# Minibinder design against a molybdenum cofactor carrier

The target was the molybdenum cofactor carrier from Polarella glacialis, or possibly one domain of it.

Target sequence: MAATASTYVVKVVSGGQTGADRAGLDAALQLGMPCGGWCPAGRKANDGPLDARYPLQETPSAGYAERNEWNVRDSDGTVLLVWEQLMPGGGTALTEKFAKQLGRPCLVLDVAVVEDRAQAAVTLAEWCKAQSVRVLNVAGPSEDPKSPVYAPSLQVLLAALSGTA

The site centred on a glycine-rich target loop, Met87 to Gly90, and the helix following it, Gly91 to Gln101. It also took in the helix bearing Tyr64 and Ala65 and a loop running from Pro141 to Ser147. An 85-residue minibinder addressed it through helix 1, helix 2 and the loop after helix 2.

Starting binder: RRRELLEYYRRLLSFFTDAMVEGLPGEVTGEFEGPGGPRRLTLRNFPREDLDELADVDHVEPDEEVPDDASPEEVLRRILERLRR

Co-folded model of the target and the binder:
Amino acid sequence: MAATASTYVVKVVSGGQTGADRAGLDAALQLGMPCGGWCPAGRKANDGPLDARYPLQETPSAGYAERNEWNVRDSDGTVLLVWEQLMPGGGTALTEKFAKQLGRPCLVLDVAVVEDRAQAAVTLAEWCKAQSVRVLNVAGPSEDPKSPVYAPSLQVLLAALSGTA
Amino acid sequence: RRRELLEYYRRLLSFFTDAMVEGLPGEVTGEFEGPGGPRRLTLRNFPREDLDELADVDHVEPDEEVPDDASPEEVLRRILERLRR
């Protein structure tokens, strides 16, 4: 059974990393929504080269910073799906700073609290409409046992992008 | 001690992240409050590969074996070593 996609967001892009990035790609695939984005040369991610089912293009460099910037640049807005808070510094903070530098809308959503996830999905869906985000860049921290963002991010994204938020 | 080190690591990574956005113009120097007071960081002699790995650090645990007087560069090097294990 194919889930229906949101009437406003038409494509998800991400950098392909474990955690929030991967949840973005997997949500899009599950919903039958186009996905893509930039990954580092060599298709690098923490769990090894990205599976071919993810239709990402490689940046010229093997560095993560270039593909973070290019995903912000080549989207209409960025959502950062974080565990409790956006860390000052690191890859997720780098993405936020690129969004500010490039003048792109950026939304930070905490996915750590189960009771808040339904509202986070509503907030994301409303924000995408308000900011005219058709191509959504999904970013956030990589997966870690102390901040297991993948499953909550997938839950929030499925709700927000399926039109059931 | 551990909480103080974590706050220091977060400030250090934040400064590094800001420098990466500005394009790392060869040499960037900043001052940060460390456990023993202000410290200077100069981002110049890091290999590009090391800078790239540091830019993606979302999770850091303090290394309590690091001396209180270690330079910010030594702290960043130790973070890289732990990431590569």

All structures and binding effects described here were predicted by computer, not measured in a laboratory. Each candidate was compared with the parent sequence, meaning the best design up to that point.

## Contacts along the binder's helices and loop

For the candidate combining leucine 13 to phenylalanine, aspartate 18 to alanine and glutamate 61 to asparagine, the predicted strength of binding shrank sharply. In the parent sequence, Leu13 rested on target Gly89, while Asp18 and Glu61 formed salt bridges with target Lys97 and Lys146. The changes removed both charges and added bulk, and the complex could not be modelled reliably. Their separate effects were unresolved.

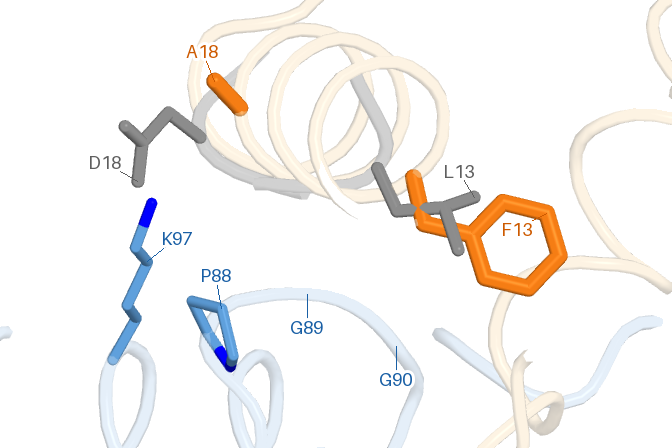
Leucine 13 to phenylalanine and aspartate 18 to alanine near target Gly89 and Lys97, with old side chains gray, new ones orange and target residues blue. Only one of the repeated predictions is pictured each time, with dashes for its possible hydrogen bonds; the discussion ignores those that don't recur across predictions.

Introduced into the binder, aspartate 58 to tryptophan gave a predicted affinity that was severely compromised. Asp58 had lain against target Pro141 and hydrogen-bonded to the backbone of Gly91 and to both the backbone and side chain of Thr92. No dependable binding arrangement emerged, probably because a large indole could neither fit this polar niche nor accept those hydrogen bonds.

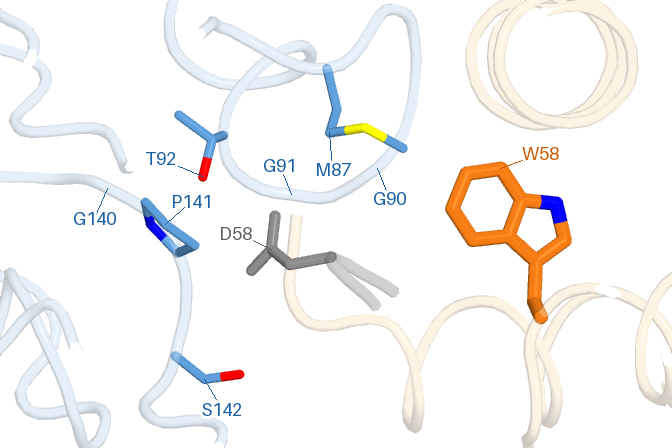
Aspartate 58 to tryptophan, laid onto the earlier design's pose, near target Gly91, Thr92 and Pro141.

The candidate with aspartate 52 to asparagine was judged a roughly equivalent binder in the prediction. Asp52 had sat against target Gly63, whereas Asn52 only grazed Ser61, Gly63 and Tyr64. Neither the charge nor the close contact seemed important, and the parent sequence stayed.

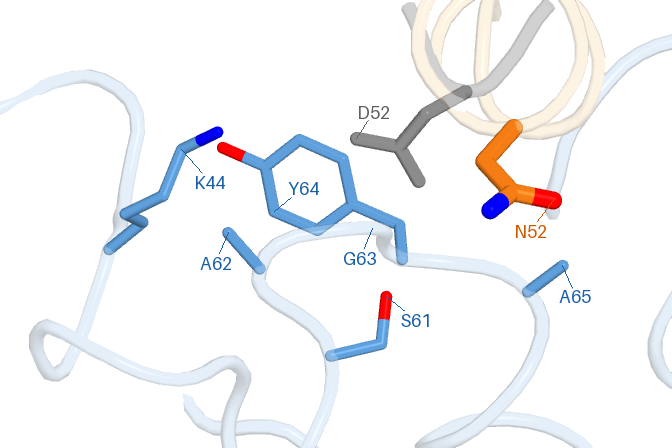
Aspartate 52 to asparagine near target Ser61, Gly63 and Tyr64.

The predicted effect of threonine 17 to tyrosine was weaker binding. Thr17 had hydrogen-bonded to the backbone of target Gly90 while nestling against Ala93, Leu94 and Lys97. Tyr17 touched Gly89, Gly90, Leu94 and Lys97, and binder Ala55 gained contact with target Ala65, but the hydrogen bond and the Ala93 contact disappeared. A hydroxyl held close to the helix apparently suited this spot better than one at the end of a ring.

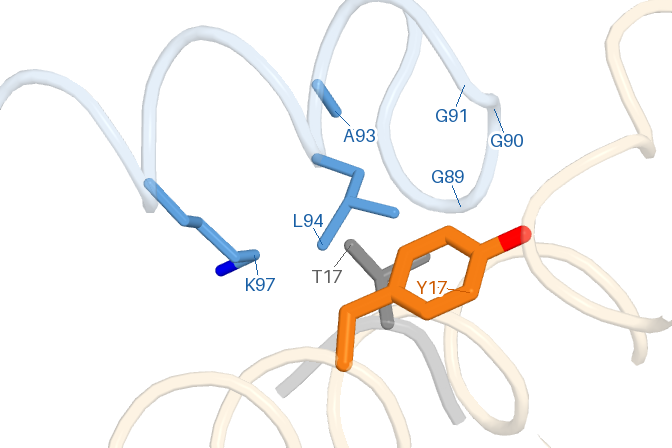
Threonine 17 to tyrosine near target Gly90, Ala93, Leu94 and Lys97.

With aspartate 52 to glutamate, aspartate 58 to glutamine and glutamate 61 to histidine together, predicted binding got much worse. These positions had supplied the contact with target Gly63, the hydrogen bonds to Gly91 and Thr92, and the salt bridge to Lys146. The candidate had no reliable bound structure. Losing Asp58 was a plausible cause, given the tryptophan result, but the other changes could have contributed.

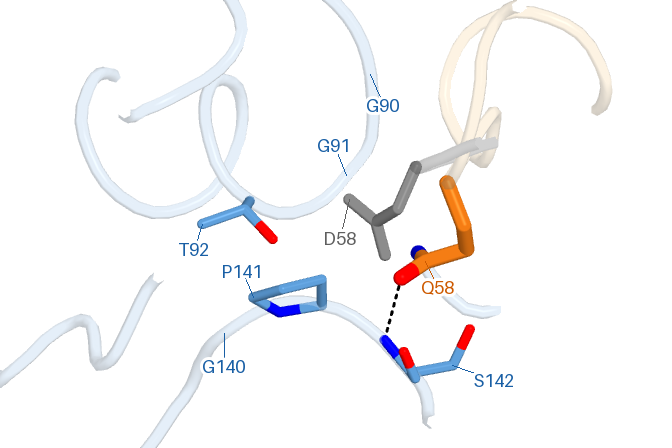
Aspartate 58 to glutamine near target Gly91, Thr92 and Pro141.

## Helix 1 along target Met87 to Gln101

For the candidate with serine 14 to alanine, the computed strength of binding grew. Both side chains lay against target Pro88, so the contacts alone did not explain the gain. A methyl group may have suited the nonpolar proline ring better than a hydroxyl, and alanine also favors helices. This candidate became the parent sequence.

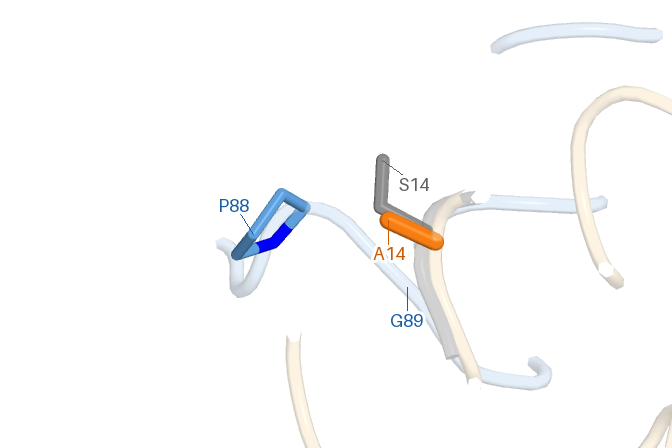
Serine 14 to alanine beside target Pro88 and Gly89.

Once introduced, arginine 10 to leucine gave a modelled affinity that was improved. Arg10 had leaned on target Met87, and Leu10 covered Pro88 as well, suggesting that this greasy patch preferred an uncharged, hydrophobic partner. Binder Asp58 also traded its hydrogen bonds to the backbone of target Gly91 and Thr92 for bonds to Ser142. The change was carried forward.

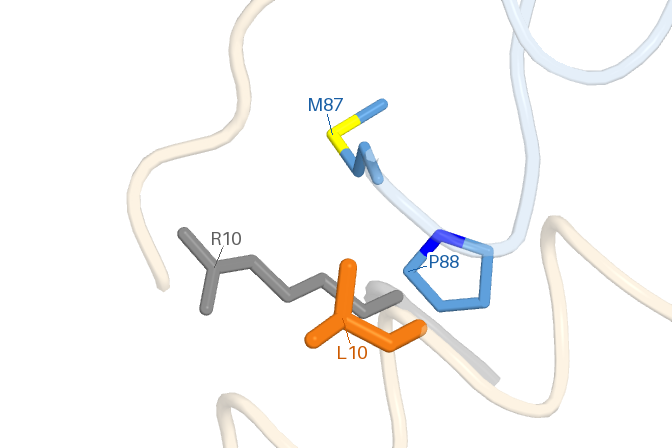
Arginine 10 to leucine beside target Met87 and Pro88.

For valine 21 to alanine, the computed verdict was an equivalent binder. Val21 had touched target Lys97 and Phe98. Ala21 kept Lys97, lost Phe98 and made a backbone hydrogen bond to Gln101, so the smaller residue seemed sufficient. The parent sequence kept its valine.

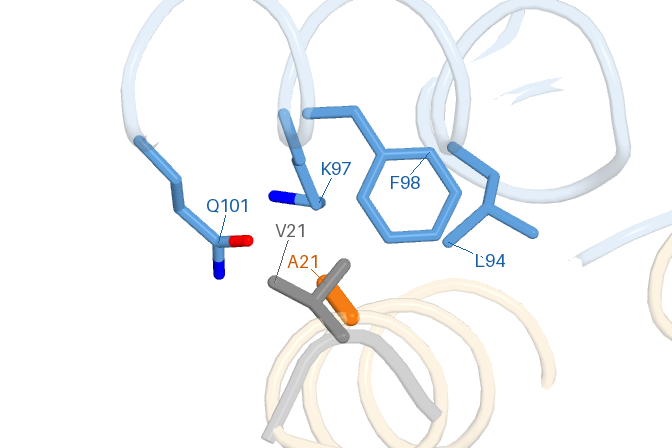
Valine 21 to alanine near target Lys97, Phe98 and Gln101.

The joint effect of leucine 10 to phenylalanine, aspartate 52 to glutamate and valine 60 to alanine was predicted to be weaker binding. Phe10 added target Gly89 to the Met87 and Pro88 contacts, and binder His59 settled against target Ser142. However, Glu52 lost Gly63, and Ala60 lost valine's faint contact with Met87. No one change could be blamed, and the candidate was set aside.

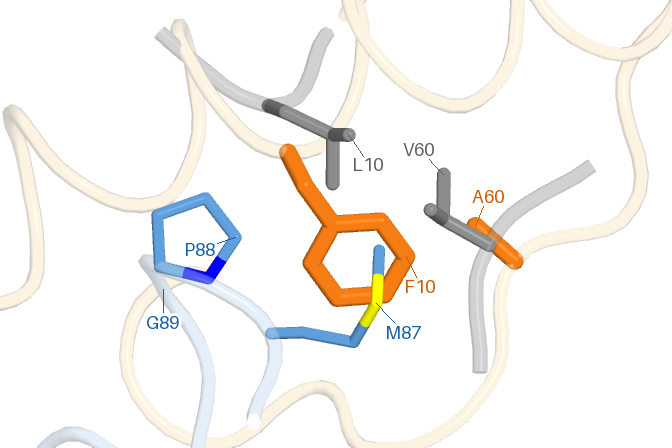
Leucine 10 to phenylalanine and valine 60 to alanine near target Met87, Pro88 and Gly89.

When it came to leucine 10 to tyrosine, leucine 12 to isoleucine and valine 21 to alanine, predicted binding got better. Tyr10 covered target Met87 and Pro88 as leucine had, position 12 stayed off the target, and Ala21 again swapped the Phe98 contact for a backbone hydrogen bond to Gln101. Binder Asp58 regained its bond to the target Thr92 backbone and lost the one to the Ser142 side chain. Since Ala21 alone had been neutral, the gain may have come from Tyr10, Ile12 or the combination, though the contacts did not explain it. All three changes entered the parent sequence.

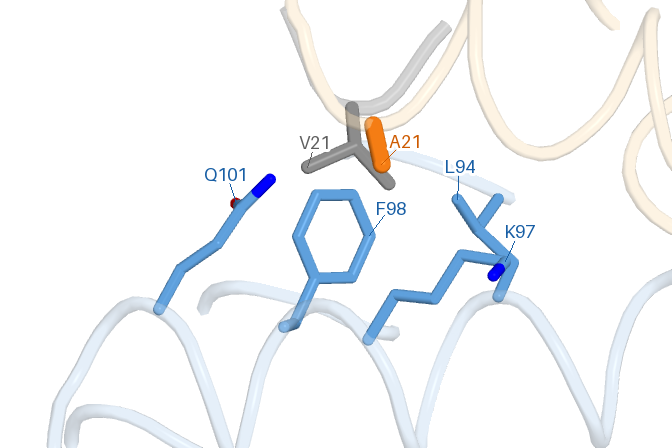
Valine 21 to alanine near target Leu94, Lys97, Phe98 and Gln101.

## The polar edges of the site

For the candidate with aspartate 56 to asparagine, the predicted strength of binding persisted. Like Asp56, Asn56 hydrogen-bonded to target Gln17 and rested on Tyr64. It added a hydrogen bond to target Asn46, while binder Ala55 lost its backbone bond to target Gly91. These may have cancelled out, and the change was not kept.

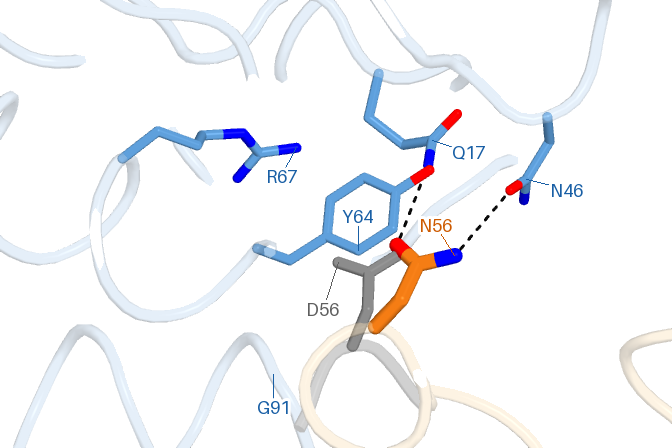
Aspartate 56 to asparagine near target Gln17, Asn46 and Tyr64.

Introduced into the binder, glutamate 22 to lysine left the computed affinity conserved. Either side chain merely brushed target Gln101, which probably explained why reversing the charge mattered so little. Glu22 remained.

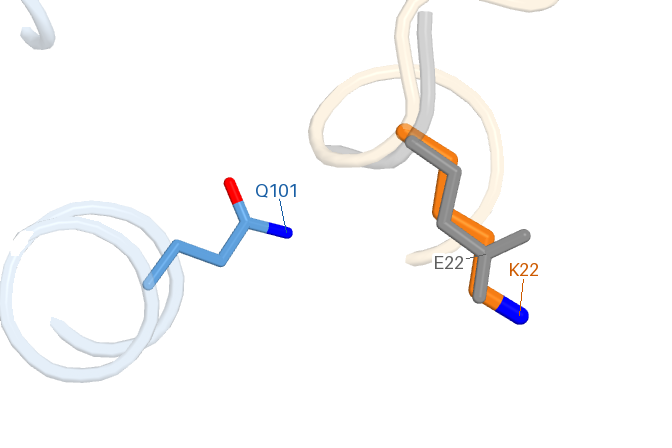
Glutamate 22 to lysine beside target Gln101.

## Helix 1 around target Leu94 and Lys97

The candidate combining leucine 13 to isoleucine, alanine 14 to lysine and threonine 17 to valine was predicted to be a badly impaired binder. Ile13 kept the contact with target Gly89. Lys14 pressed against Pro88 more than alanine had, but brought a positive charge close to target Lys97. Val17, lacking a hydroxyl, lost the hydrogen bond to Gly90 along with the Ala93 and Lys97 contacts. Binder Asp58 also lost its bond to the target Ser142 backbone. Repulsion and the missing hydrogen bonds were plausible causes, but were not separated.

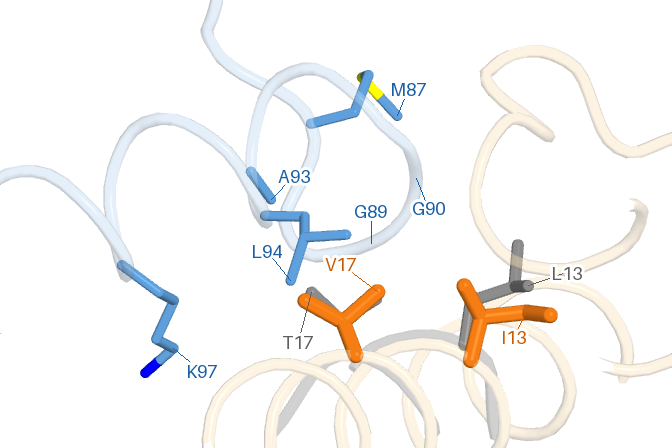
Threonine 17 to valine and leucine 13 to isoleucine near target Gly89, Gly90, Leu94 and Lys97.

The predicted effect of methionine 20 to tyrosine was stronger binding. Met20 had touched only target Leu94, whereas Tyr20 also reached Ala65, so its ring probably filled nonpolar space between the two target helices. Binder Thr17 gained contact with target Gly89, and Asp58 exchanged its Thr92 backbone bond for one to the Ser142 side chain. The gain came despite Asp52 leaving target Gly63 and Asp56 losing its bond to target Gln17. This candidate became the parent sequence.

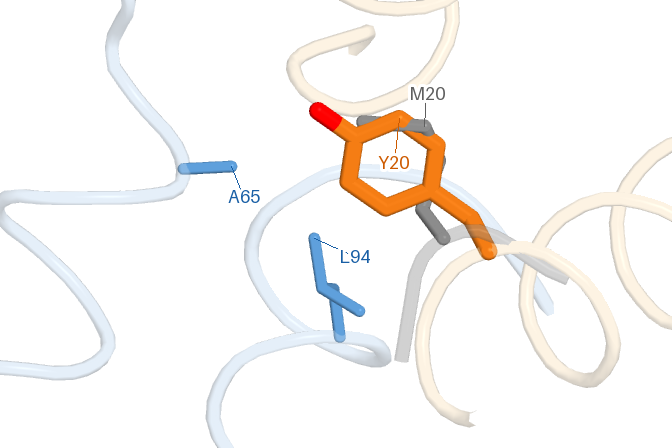
Methionine 20 to tyrosine beside target Ala65 and Leu94.

With aspartate 18 to glutamate, predicted binding stayed about where it was. The longer side chain preserved the salt bridge to target Lys97 and also lay against that lysine, to no evident benefit. The change was not adopted.

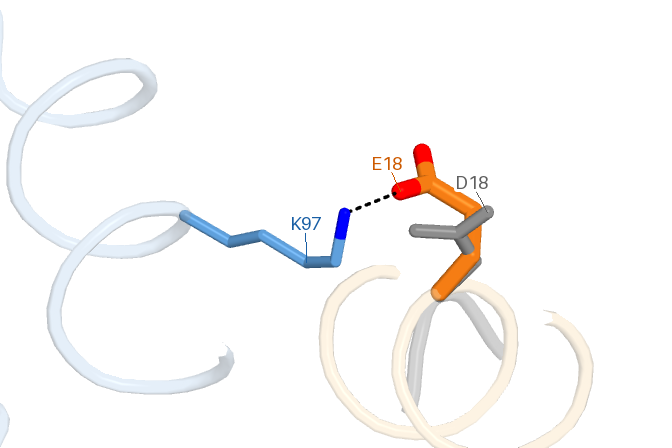
Aspartate 18 to glutamate beside target Lys97.

For the candidate with aspartate 18 to asparagine, the modelled strength of binding held steady. Asn18 replaced the salt bridge with a hydrogen bond and close contact to target Lys97, suggesting that a neutral polar partner was enough. Asp18 was retained.

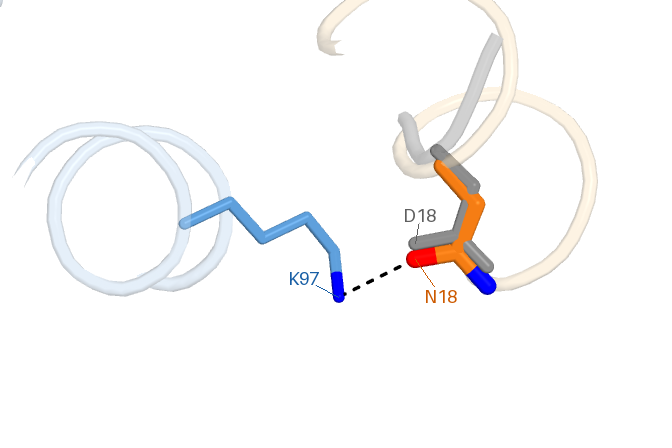
Aspartate 18 to asparagine beside target Lys97.

## The final design

The best design was the candidate that introduced Tyr20, and it also carried Tyr10, Ile12, Ala14 and Ala21. It was predicted to bind far better than the starting binder, with a confidently modelled interface.

Final binder: RRRELLEYYYRILAFFTDAYAEGLPGEVTGEFEGPGGPRRLTLRNFPREDLDELADVDHVEPDEEVPDDASPEEVLRRILERLRR

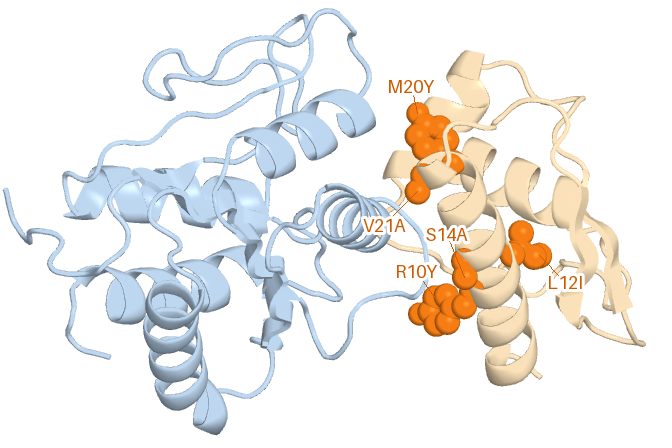
The final complex, with the target pale blue, the binder pale orange and side chains that differ from the start as orange spheres.

## What the target wanted from a binder

The predictions favored nonpolar cover from helix 1: leucine or tyrosine at binder position 10 over target Met87 and Pro88, alanine at 14 against Pro88, and tyrosine at 20 spanning Ala65 and Leu94. Leu13 lay on target Gly89 and was only replaced alongside other changes.

They also favored short polar side chains at binder positions 17 and 58, with threonine bonding to the target Gly90 backbone and aspartate sitting by Pro141 and Ser142. Binder His59, never varied, bonded to target Ser142 and Ser147, and Glu61, never varied alone, paired with Lys146. Position 18 accepted aspartate, glutamate or asparagine opposite target Lys97, while 21, 22, 52 and 56 tolerated the single changes tried.

The predictions argued against bulky aromatics at binder positions 17 and 58. More tentatively, they discouraged removing the hydroxyl at 17, placing a positive charge at 14 near target Lys97, or stripping several acidic contacts at once.